Client: The target is a DUF4926 domain-containing protein from Deinococcus, possibly just one domain of it: MTEWTSYAAGMELLDTVRLNQDLPNKGLRAGAVGVIVEVYTSPDYAYEVEFVNDDGSTNVMLPLRQEQLDPM
The starting antibody Fv is: VH: EVQLVESGGGLVQPGGSLRLSCAASGFTFSSYNMNWVRQAPGKGLEWVSYIDNSGSNIYYADSVKGRFTISRDNAKNSLYLQMNSLRAEDTAVYYCARFPIYTGSSGYDYLDVYWGQGTLVTVSS VL: DIVMTQSPLSLPVTPGEPASISCRSSQSLLLGGGLYELDWYLQKPGQSPQLLIYLASNRASGVPDRFSGSGSGTDFTLKISRVEAEDVGVYYCMQPDTLFTFGQGTRLEIK

Co-folded model of the target and the binder:
């Protein structure tokens, strides 16, 4: 039970997160800041993260794993 | 129709230099990331270098770092590979390629893949 | 860097028989939501590579349904249900997750 709780800690819907690795194929660098807009629990745990441009438009939105993200 | 046409290959001595070009047409070149991939005669495919649409984010395979420089000129719809300090193991057909971007959630799950016909670089004494 | 390992490297097949090619990555290729960033290419003799399968299991446009891809995590398989003469060439797996890495290639030949 505690392991289930720990993987959810610090990263929930609408939380701000920071990418911890480069994703050059997606045009993102480590340190990019995004918002969790969906949480998937099947087949694996994943966070749909929206990264926005300076004008507020969506840059890219993609599913990412907990190990790719740092909480803010 | 999308076309990618490589040029600039040829015979060069070890330690020499060549500059490859790739002319793009049939798509908005400035909107796409581009790649160089090479294939030594009788061997497999090896990714060489990547440049994003803006030209700001550039990556190289370890085997070519410090010797090769990728660049693009979006006004001329052209991709380039400057190859310096060439070695025998750089002998290969060099392809320019446009690979897809996968997001899984944006409706852009798959884009078409395009390869040029390749240009041969031979590094030999 | 992600290492991609294919087996077998040479695959002689009798026409009409099935074929199976394995690809293993050194780390998970999970994109999320059950999607895996693993592509299969075929390079026919004298040609540039062509895409067969994307995201592990989706056939590219115009690819016959005798080709199928499967797998998850680090282990992926390309299957040809009944090999035809036009299937001769070198098959590559490729990961487009972190830059790009090709497997060594599997040369499929009719015996």
């Amino acid at each position: 039970m505690t392991e289930w709780t720990s993987y959810a800690a610090g990263m929930e819907l609408l939380d701000t997160v920071r990418l911890n690795q480069d994703l050059p194929n997606k045009g993102l660098r480590a340190g990019a800041v995004g918002v969790i807009v969906e949480v998937y629990t099947s087949p694996d745990y994943a966070y749909e993260v929206e990264f926005v441009n300076d004008d507020g438009s969506t840059n890219v939105m993609l599913p990412l794993r907990q190990e790719q993200l740092d909480p803010m | 129709e999308v076309q990618l046409v490589e040029s600039g290959g040829g015979l060069v001595q070890p330690g020499g230099s060549l500059r490859l070009s790739c002319a793009a047409s049939g798509f908005t070149f400035s909107s796409y990331n581009m790649n160089w991939v090479r294939q030594a005669p009788g061997k497999g495919l090896e990714w060489v270098s990547y440049i994003d649409n803006s030209g700001s984010n550039i990556y190289y395979a370890d085997s070519v770092k410090g010797r090769f420089t990728i660049s693009r000129d979006n006004a001329k719809n052209s991709l380039y590979l400057q190859m310096n300090s060439l070695r025998a193991e750089d002998t290969a057909v060099y392809y320019c390629a446009r690979f897809p971007i996968y997001t899984g959630s944006s409706g852009y799950d798959y884009l078409d893949v395009y390869w040029g016909q390749g240009t041969l670089v031979t590094v030999s004494s | 860097d992600i290492v991609m390992t294919q087996s077998p490297l040479s695959l002689p097949v009798t026409p009409g028989e099935p074929a199976s090619i394995s690809c293993r990555s050194s780390q998970s290729l999970l994109l999320g939501g059950g999607l895996y960033e693993l592509d299969w290419y075929l390079q026919k003799p004298g040609q540039s590579p062509q895409l067969l399968i994307y995201l592990a299991s989706n056939r590219a446009s115009g690819v016959p349904d005798r080709f199928s891809g499967s797998g998850s995590g680090t282990d992926f398989t390309l299957k040809i249900s009944r090999v035809e003469a036009e299937d001769v060439g070198v098959y590559y797996c490729m990961q487009p997750d972190t830059l790009f890495t090709f497997g060594q290639g599997t040369r499929l030949e009719i015996k």

Where does it sit?

Consultant: One part of the site centres on target D22, P24, N25, K26 and R29; another spans target D44, E48 and R65. The heavy chain (HC) and light chain (LC) both contribute, each numbered sequentially. Nothing here has been made or tested; structures and binding effects alike are predictions.

Client: The opening round is HC N57->E + LC T98->S. HC N57 hydrogen-bonds to target R29, and LC T98 grazes target N25. Could this weaken the interaction?

Consultant: Yes, it is predicted to. No reliable pose emerges, so contacts cannot explain why or single out either swap. The starting design remains the baseline.

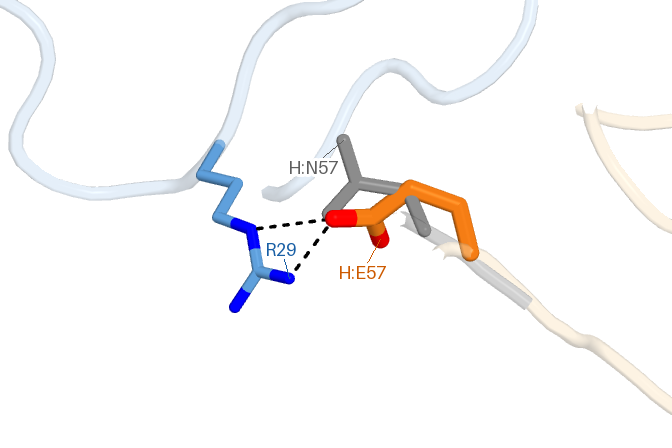
HC N57->E beside target R29, with the old side chain gray, the new one orange and target residues blue. These views use one predicted model apiece and draw its polar contacts as dashes; a bond that most other predictions lack is treated as absent in the text.

Client: Is LC P96->M + L99->Q a downgrade? Both old residues make backbone hydrogen bonds with target N25, and LC L99 rests against target P24.

Consultant: Yes, a predicted downgrade, with no dependable pose. Polar glutamine may suit the proline ring less well than leucine does, but that is inference.

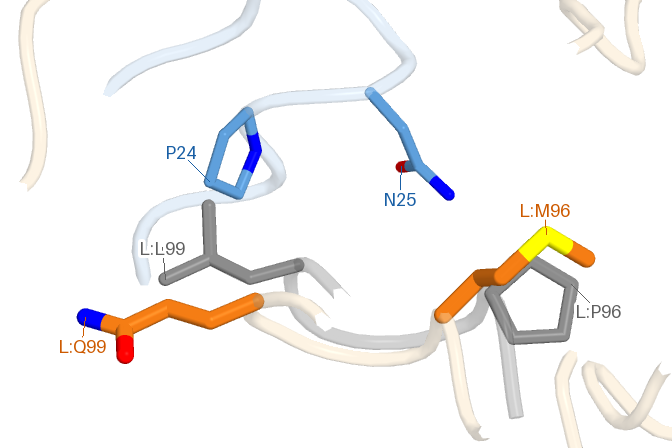
LC P96->M + L99->Q with target P24 and N25.

Client: HC Y102 has a backbone hydrogen bond with target K26, HC S106 has no lasting contact, and LC F100 leans on target N25. Does HC Y102->H + HC S106->N + LC F100->A tighten or loosen the modelled complex?

Consultant: It loosens it, leaving the pose uncertain. Removing two large aromatic side chains might cost packing or loop support. The baseline stands.

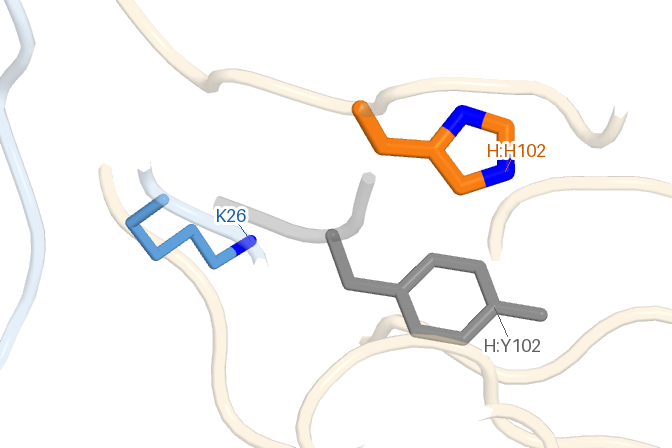
HC Y102->H near target K26.

Client: HC Y50 lies against target P24 and hydrogen-bonds to its backbone. Gain, loss or no change from HC Y50->F + N57->D?

Consultant: A predicted gain, and the new baseline. HC F50 gives up the hydrogen bond but packs against target P24 and N25. HC D57 turns the hydrogen bond with target R29 into a salt bridge. Pairing opposite charges plausibly helps, though the swaps are not separated.

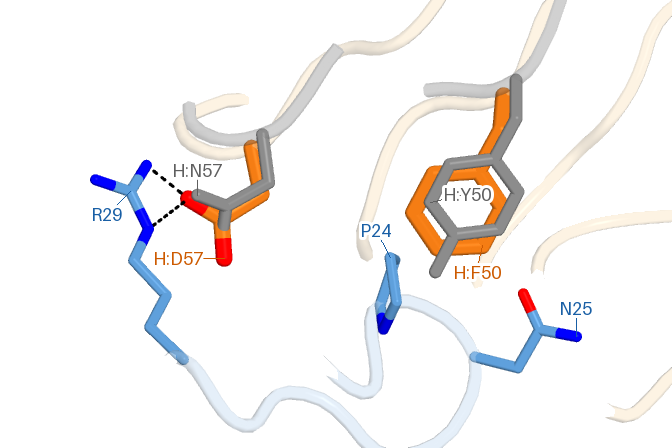
HC Y50->F + N57->D with target P24, N25 and R29.

Client: Could LC L31->W + G32->Q + L99->R weaken the interaction? LC L31 sits against target P63, LC G32 skims target D44, A46 and P63, and LC L99 still meets target P24 and N25.

Consultant: Yes, the predicted weakening is large, and no trustworthy pose results. Added bulk could crowd the site, or arginine could be a poor partner for target P24.

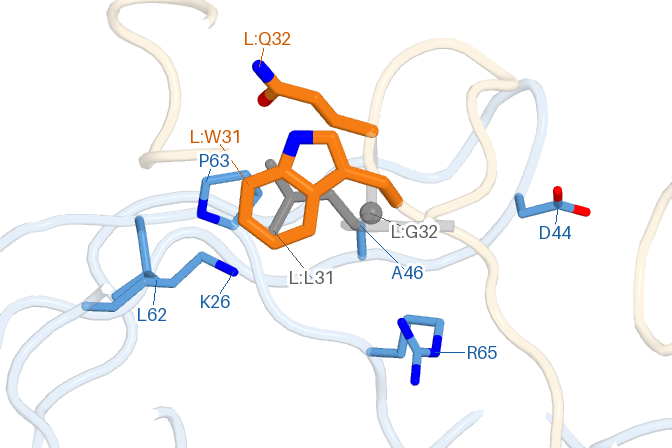
LC L31->W + G32->Q amid target K26, D44, A46, L62, P63 and R65.

Client: Should HC D57->E + LC P96->Y count as a downgrade? The old residues supply the salt bridge to target R29 and a backbone bond with target N25.

Consultant: No, it is essentially a lateral move in the model, so the baseline stays. Both interactions survive, although HC F50 loses its packing on target N25. Either acid apparently reaches the arginine, and a backbone bond need not depend on the side chain.

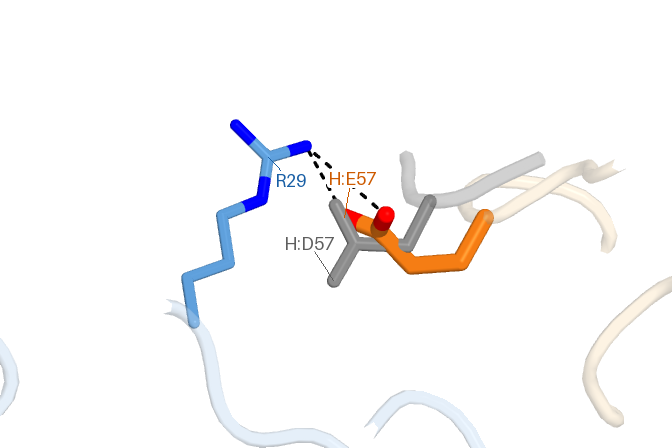
HC D57->E facing target R29.

Client: HC F50 covers target P24 and N25, while LC L30 contacts target D44 and R65, with a backbone bond to the latter. Does HC F50->Y + LC L30->F tighten or loosen things?

Consultant: Neither; the modelled complex is about as stable, and neither swap is kept. LC F30 trades target R65 for P43 and A46, retaining D44. HC Y50 packs only on target P24, and HC T103 leaves target V60. Gains and losses may cancel.

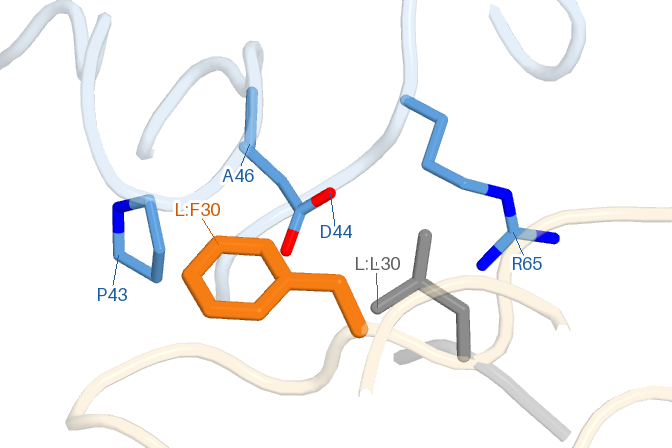
LC L30->F with target P43, D44, A46 and R65.

Client: LC L30 is still at target D44 and R65, and LC D97 just brushes target N25. Gain, loss or no change from LC L30->W + D97->Y?

Consultant: A computed gain, and both enter the baseline. LC W30 spreads over target Y40, P43, A46 and P63, a largely nonpolar patch that should suit a broad indole ring. LC Y97 hydrogen-bonds to target Q68. HC S105 gains a hydrogen bond to target E48 and a backbone pairing with M61, while HC F50 and T103 lose packing on target N25 and V60, respectively.

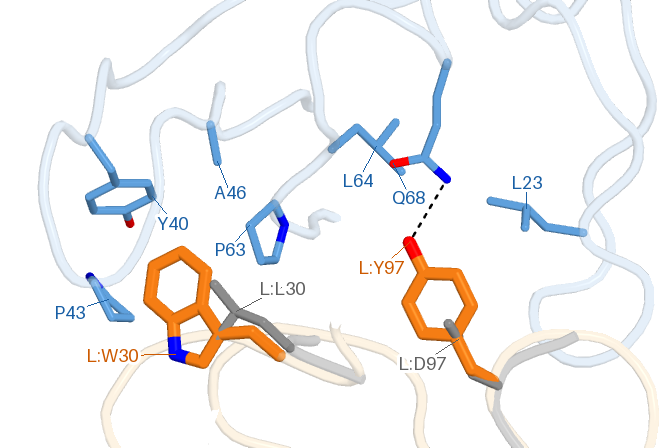
LC L30->W + D97->Y with target L23, Y40, P43, A46, P63, L64 and Q68, the old binder overlaid on the new pose.

Client: Could HC S56->K + LC L99->S weaken the interaction? HC S56 grazes target R29, and LC L99 holds target P24 and N25.

Consultant: Yes, the model says it likely does. HC K56 finds no stable partner, and LC S99 hardly reaches target P24 and loses the backbone bond. HC Y59 drops its hydrogen bond to target D22 and packs on R29. Serine is probably too small to cover the proline, and lysine may be unwelcome near arginine.

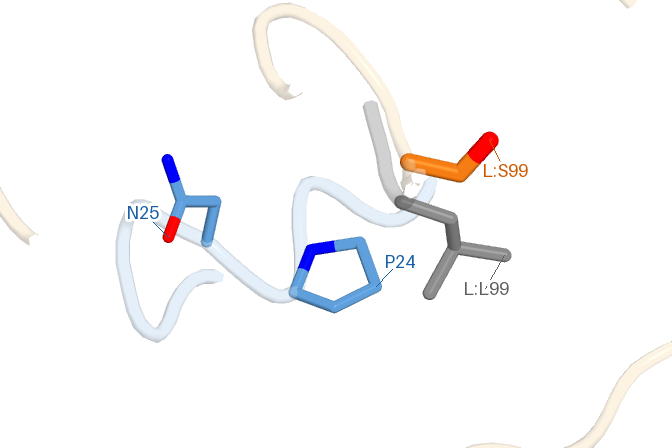
LC L99->S beside target P24 and N25.

Client: Is HC I101->T + LC P96->N + LC T98->L a downgrade? HC I101 skims target N25, LC P96 has its backbone bond there, and LC T98 lightly touches target D22 through N25.

Consultant: No, a predicted upgrade, and all three carry forward. LC N96 keeps the backbone bond and adds another hydrogen bond to target N25, a plausible benefit of its amide. HC T101 and LC L98 remain glancing contacts, the leucine extending to target Q21. LC W30 loses packing on target P43, as does LC F100 on target N25.

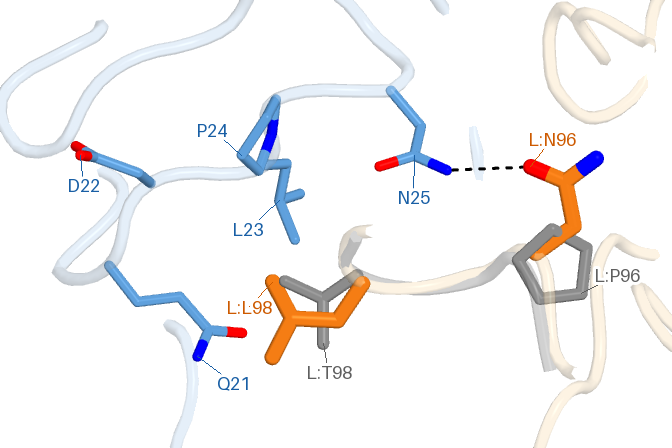
LC T98->L + P96->N along target Q21, D22, L23, P24 and N25.

Client: HC D57 pairs with target R29, and HC Y59 hydrogen-bonds to target D22 while packing on D22 and P24. Does HC D57->S + Y59->L tighten or loosen the complex?

Consultant: It loosens the modelled complex greatly, and no credible pose remains. Serine lacks the charge and leucine the hydroxyl, so two neighbouring polar anchors presumably disappear together.

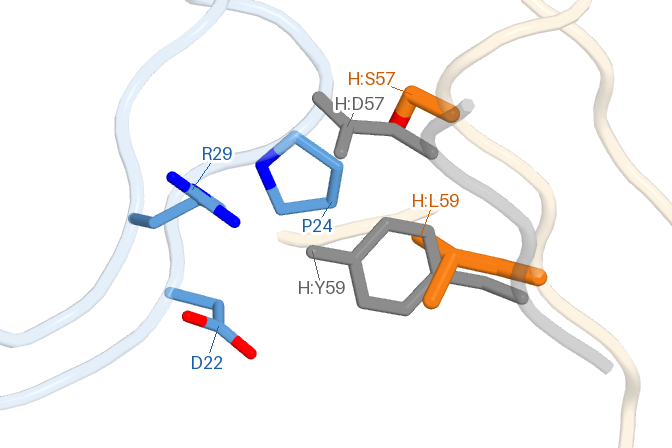
HC Y59->L + D57->S with target D22, P24 and R29.

Client: LC W30 now rests on target Y40 and P63, and LC L98 brushes target Q21 through N25. Gain, loss or no change from LC W30->F + L98->T?

Consultant: A predicted loss. LC F30 packs on target P43 and A46 instead, LC T98 no longer reaches target Q21, and LC Q27 loses a hydrogen bond to target R65. The smaller ring seems unable to span the same patch.

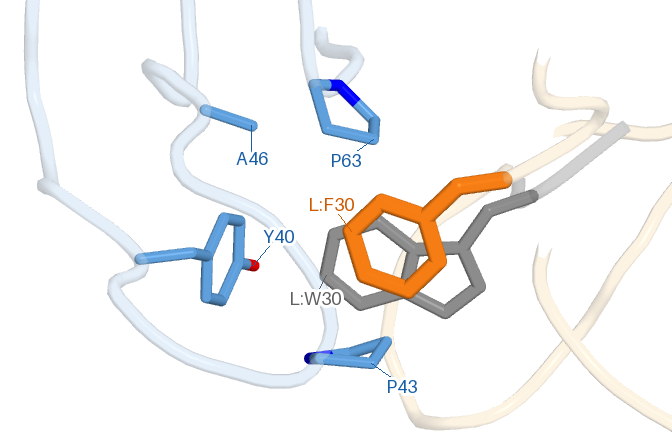
LC W30->F among target Y40, P43, A46 and P63.

Client: Could LC W30->F + Y97->S + L98->D weaken the interaction? LC W30 and L98 start from those same contacts, and LC Y97 bonds to target Q68.

Consultant: Yes, severely, by prediction. LC F30 sits on target P43 and D44, LC S97 only grazes target N25 and K26, and LC D98 has no persistent contact. HC S105 also loses its backbone pairing with target M61. Shrinking both aromatics probably unsettles this side of the interface.

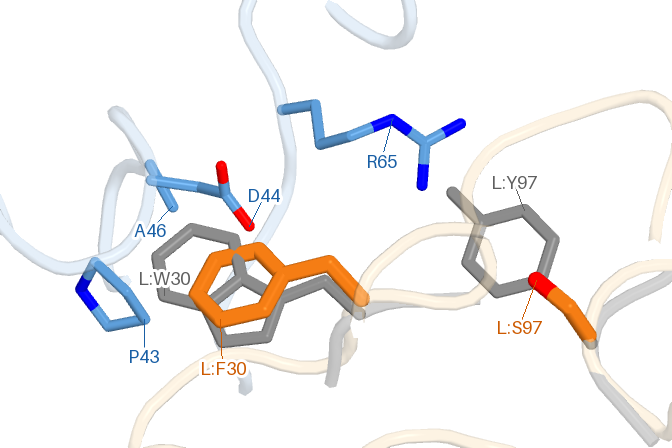
LC W30->F + Y97->S with target P43, D44, A46 and R65, the old binder overlaid on the new pose.

Client: LC L31 now just skims target K26 and P63, and LC G32 skims P63. Is LC L31->K + G32->Y a downgrade?

Consultant: No, the model makes it an upgrade and the new baseline. LC Y32 packs against target P63, while LC K31 only grazes it. LC S28 gains a hydrogen bond to target D44, and LC W30 regains target P43. An aromatic ring against proline is a likely contributor, though the swaps come together.

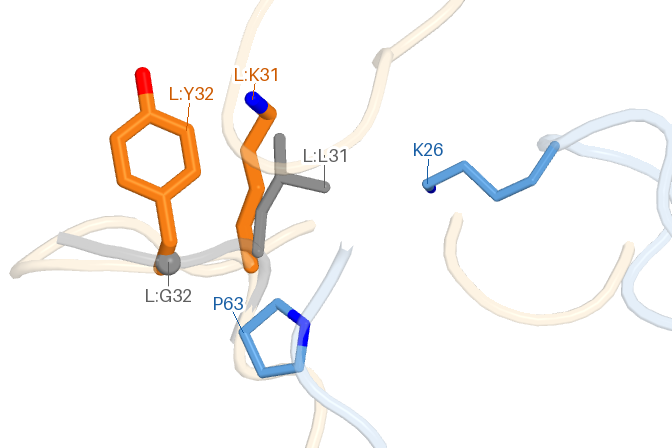
LC L31->K + G32->Y near target K26 and P63.

Client: Does HC T101->I + LC Y97->D tighten or loosen the complex? HC T101 brushes target N25, and LC Y97 still bonds to target Q68.

Consultant: It loosens it sharply in the model. Both new residues merely graze target N25. LC Y32 picks up target Y40, but the bond to target Q68 goes, as do those from HC S105 to target M61, LC Q27 to target R65 and LC S28 to target D44. With contact at HC 101 unchanged, the missing tyrosine is the likelier cause.

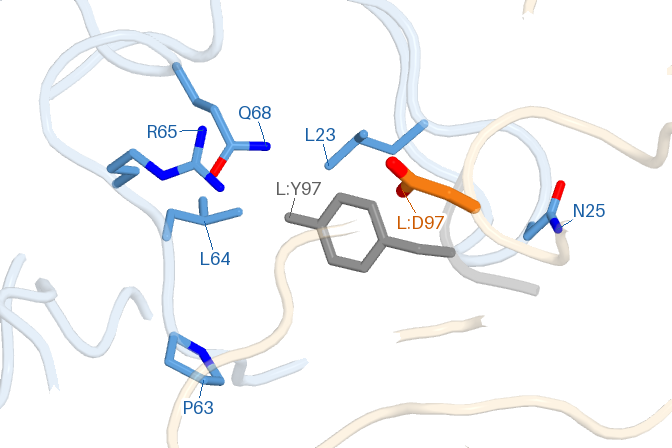
LC Y97->D with target L23, N25, P63, L64, R65 and Q68.

Client: LC W30 covers target Y40, P43, D44, A46 and P63, and LC Y97 holds target Q68. Gain, loss or no change from LC W30->L + Y97->E?

Consultant: A large predicted loss. LC L30 packs only on target D44, with a backbone bond to target R65. LC E97 forms a salt bridge with that arginine, but LC Q27 and S28 lose their hydrogen bonds. The charge pair apparently cannot replace what the two aromatics provide.

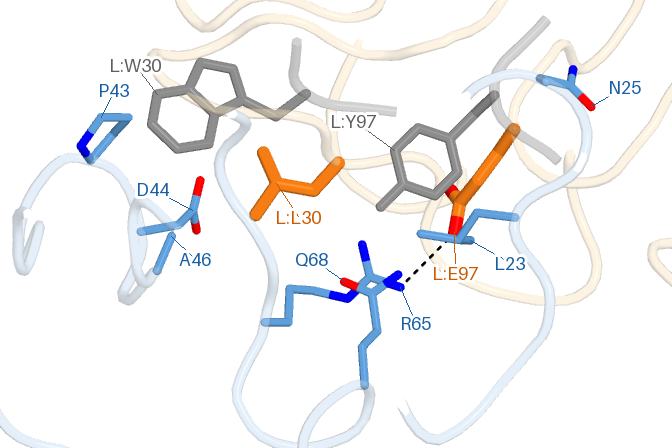
LC W30->L + Y97->E with target L23, N25, P43, D44, A46, R65 and Q68.

Client: Which design comes out best?

Consultant: The baseline carrying HC Y50->F + N57->D + I101->T and LC L30->W + L31->K + G32->Y + P96->N + D97->Y + T98->L. Its modelled interface is confident, and it is predicted to bind far better than the start: VH: EVQLVESGGGLVQPGGSLRLSCAASGFTFSSYNMNWVRQAPGKGLEWVSFIDNSGSDIYYADSVKGRFTISRDNAKNSLYLQMNSLRAEDTAVYYCARFPTYTGSSGYDYLDVYWGQGTLVTVSS VL: DIVMTQSPLSLPVTPGEPASISCRSSQSLWKYGGLYELDWYLQKPGQSPQLLIYLASNRASGVPDRFSGSGSGTDFTLKISRVEAEDVGVYYCMQNYLLFTFGQGTRLEIK

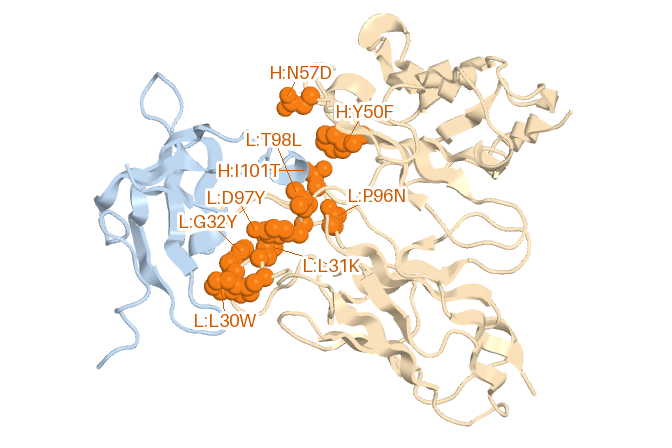
The whole final complex, with the target pale blue, the binder pale orange and side chains that differ from the start as orange spheres.

Client: What does this target want from a binder?

Consultant: The predictions favor large aromatics on the LC: W30 across the target Y40 and P63 patch, Y32 against target P63, and Y97 reaching target Q68. Around target L23 and P24 they favor nonpolar cover from LC L98, LC L99 and an aromatic at HC 50.

They also favor matched polar partners: an acid at HC 57 for target R29, HC Y59 for target D22, LC N96 for target N25, LC E37 for target K26, and HC S105 for target E48 and M61.

They disfavor smaller residues at LC 30, serine or acids at LC 97, polar replacements for LC L99, and stripping HC 57 and 59 of their polar anchors together. Every round combines swaps, so these single-position preferences remain inferences.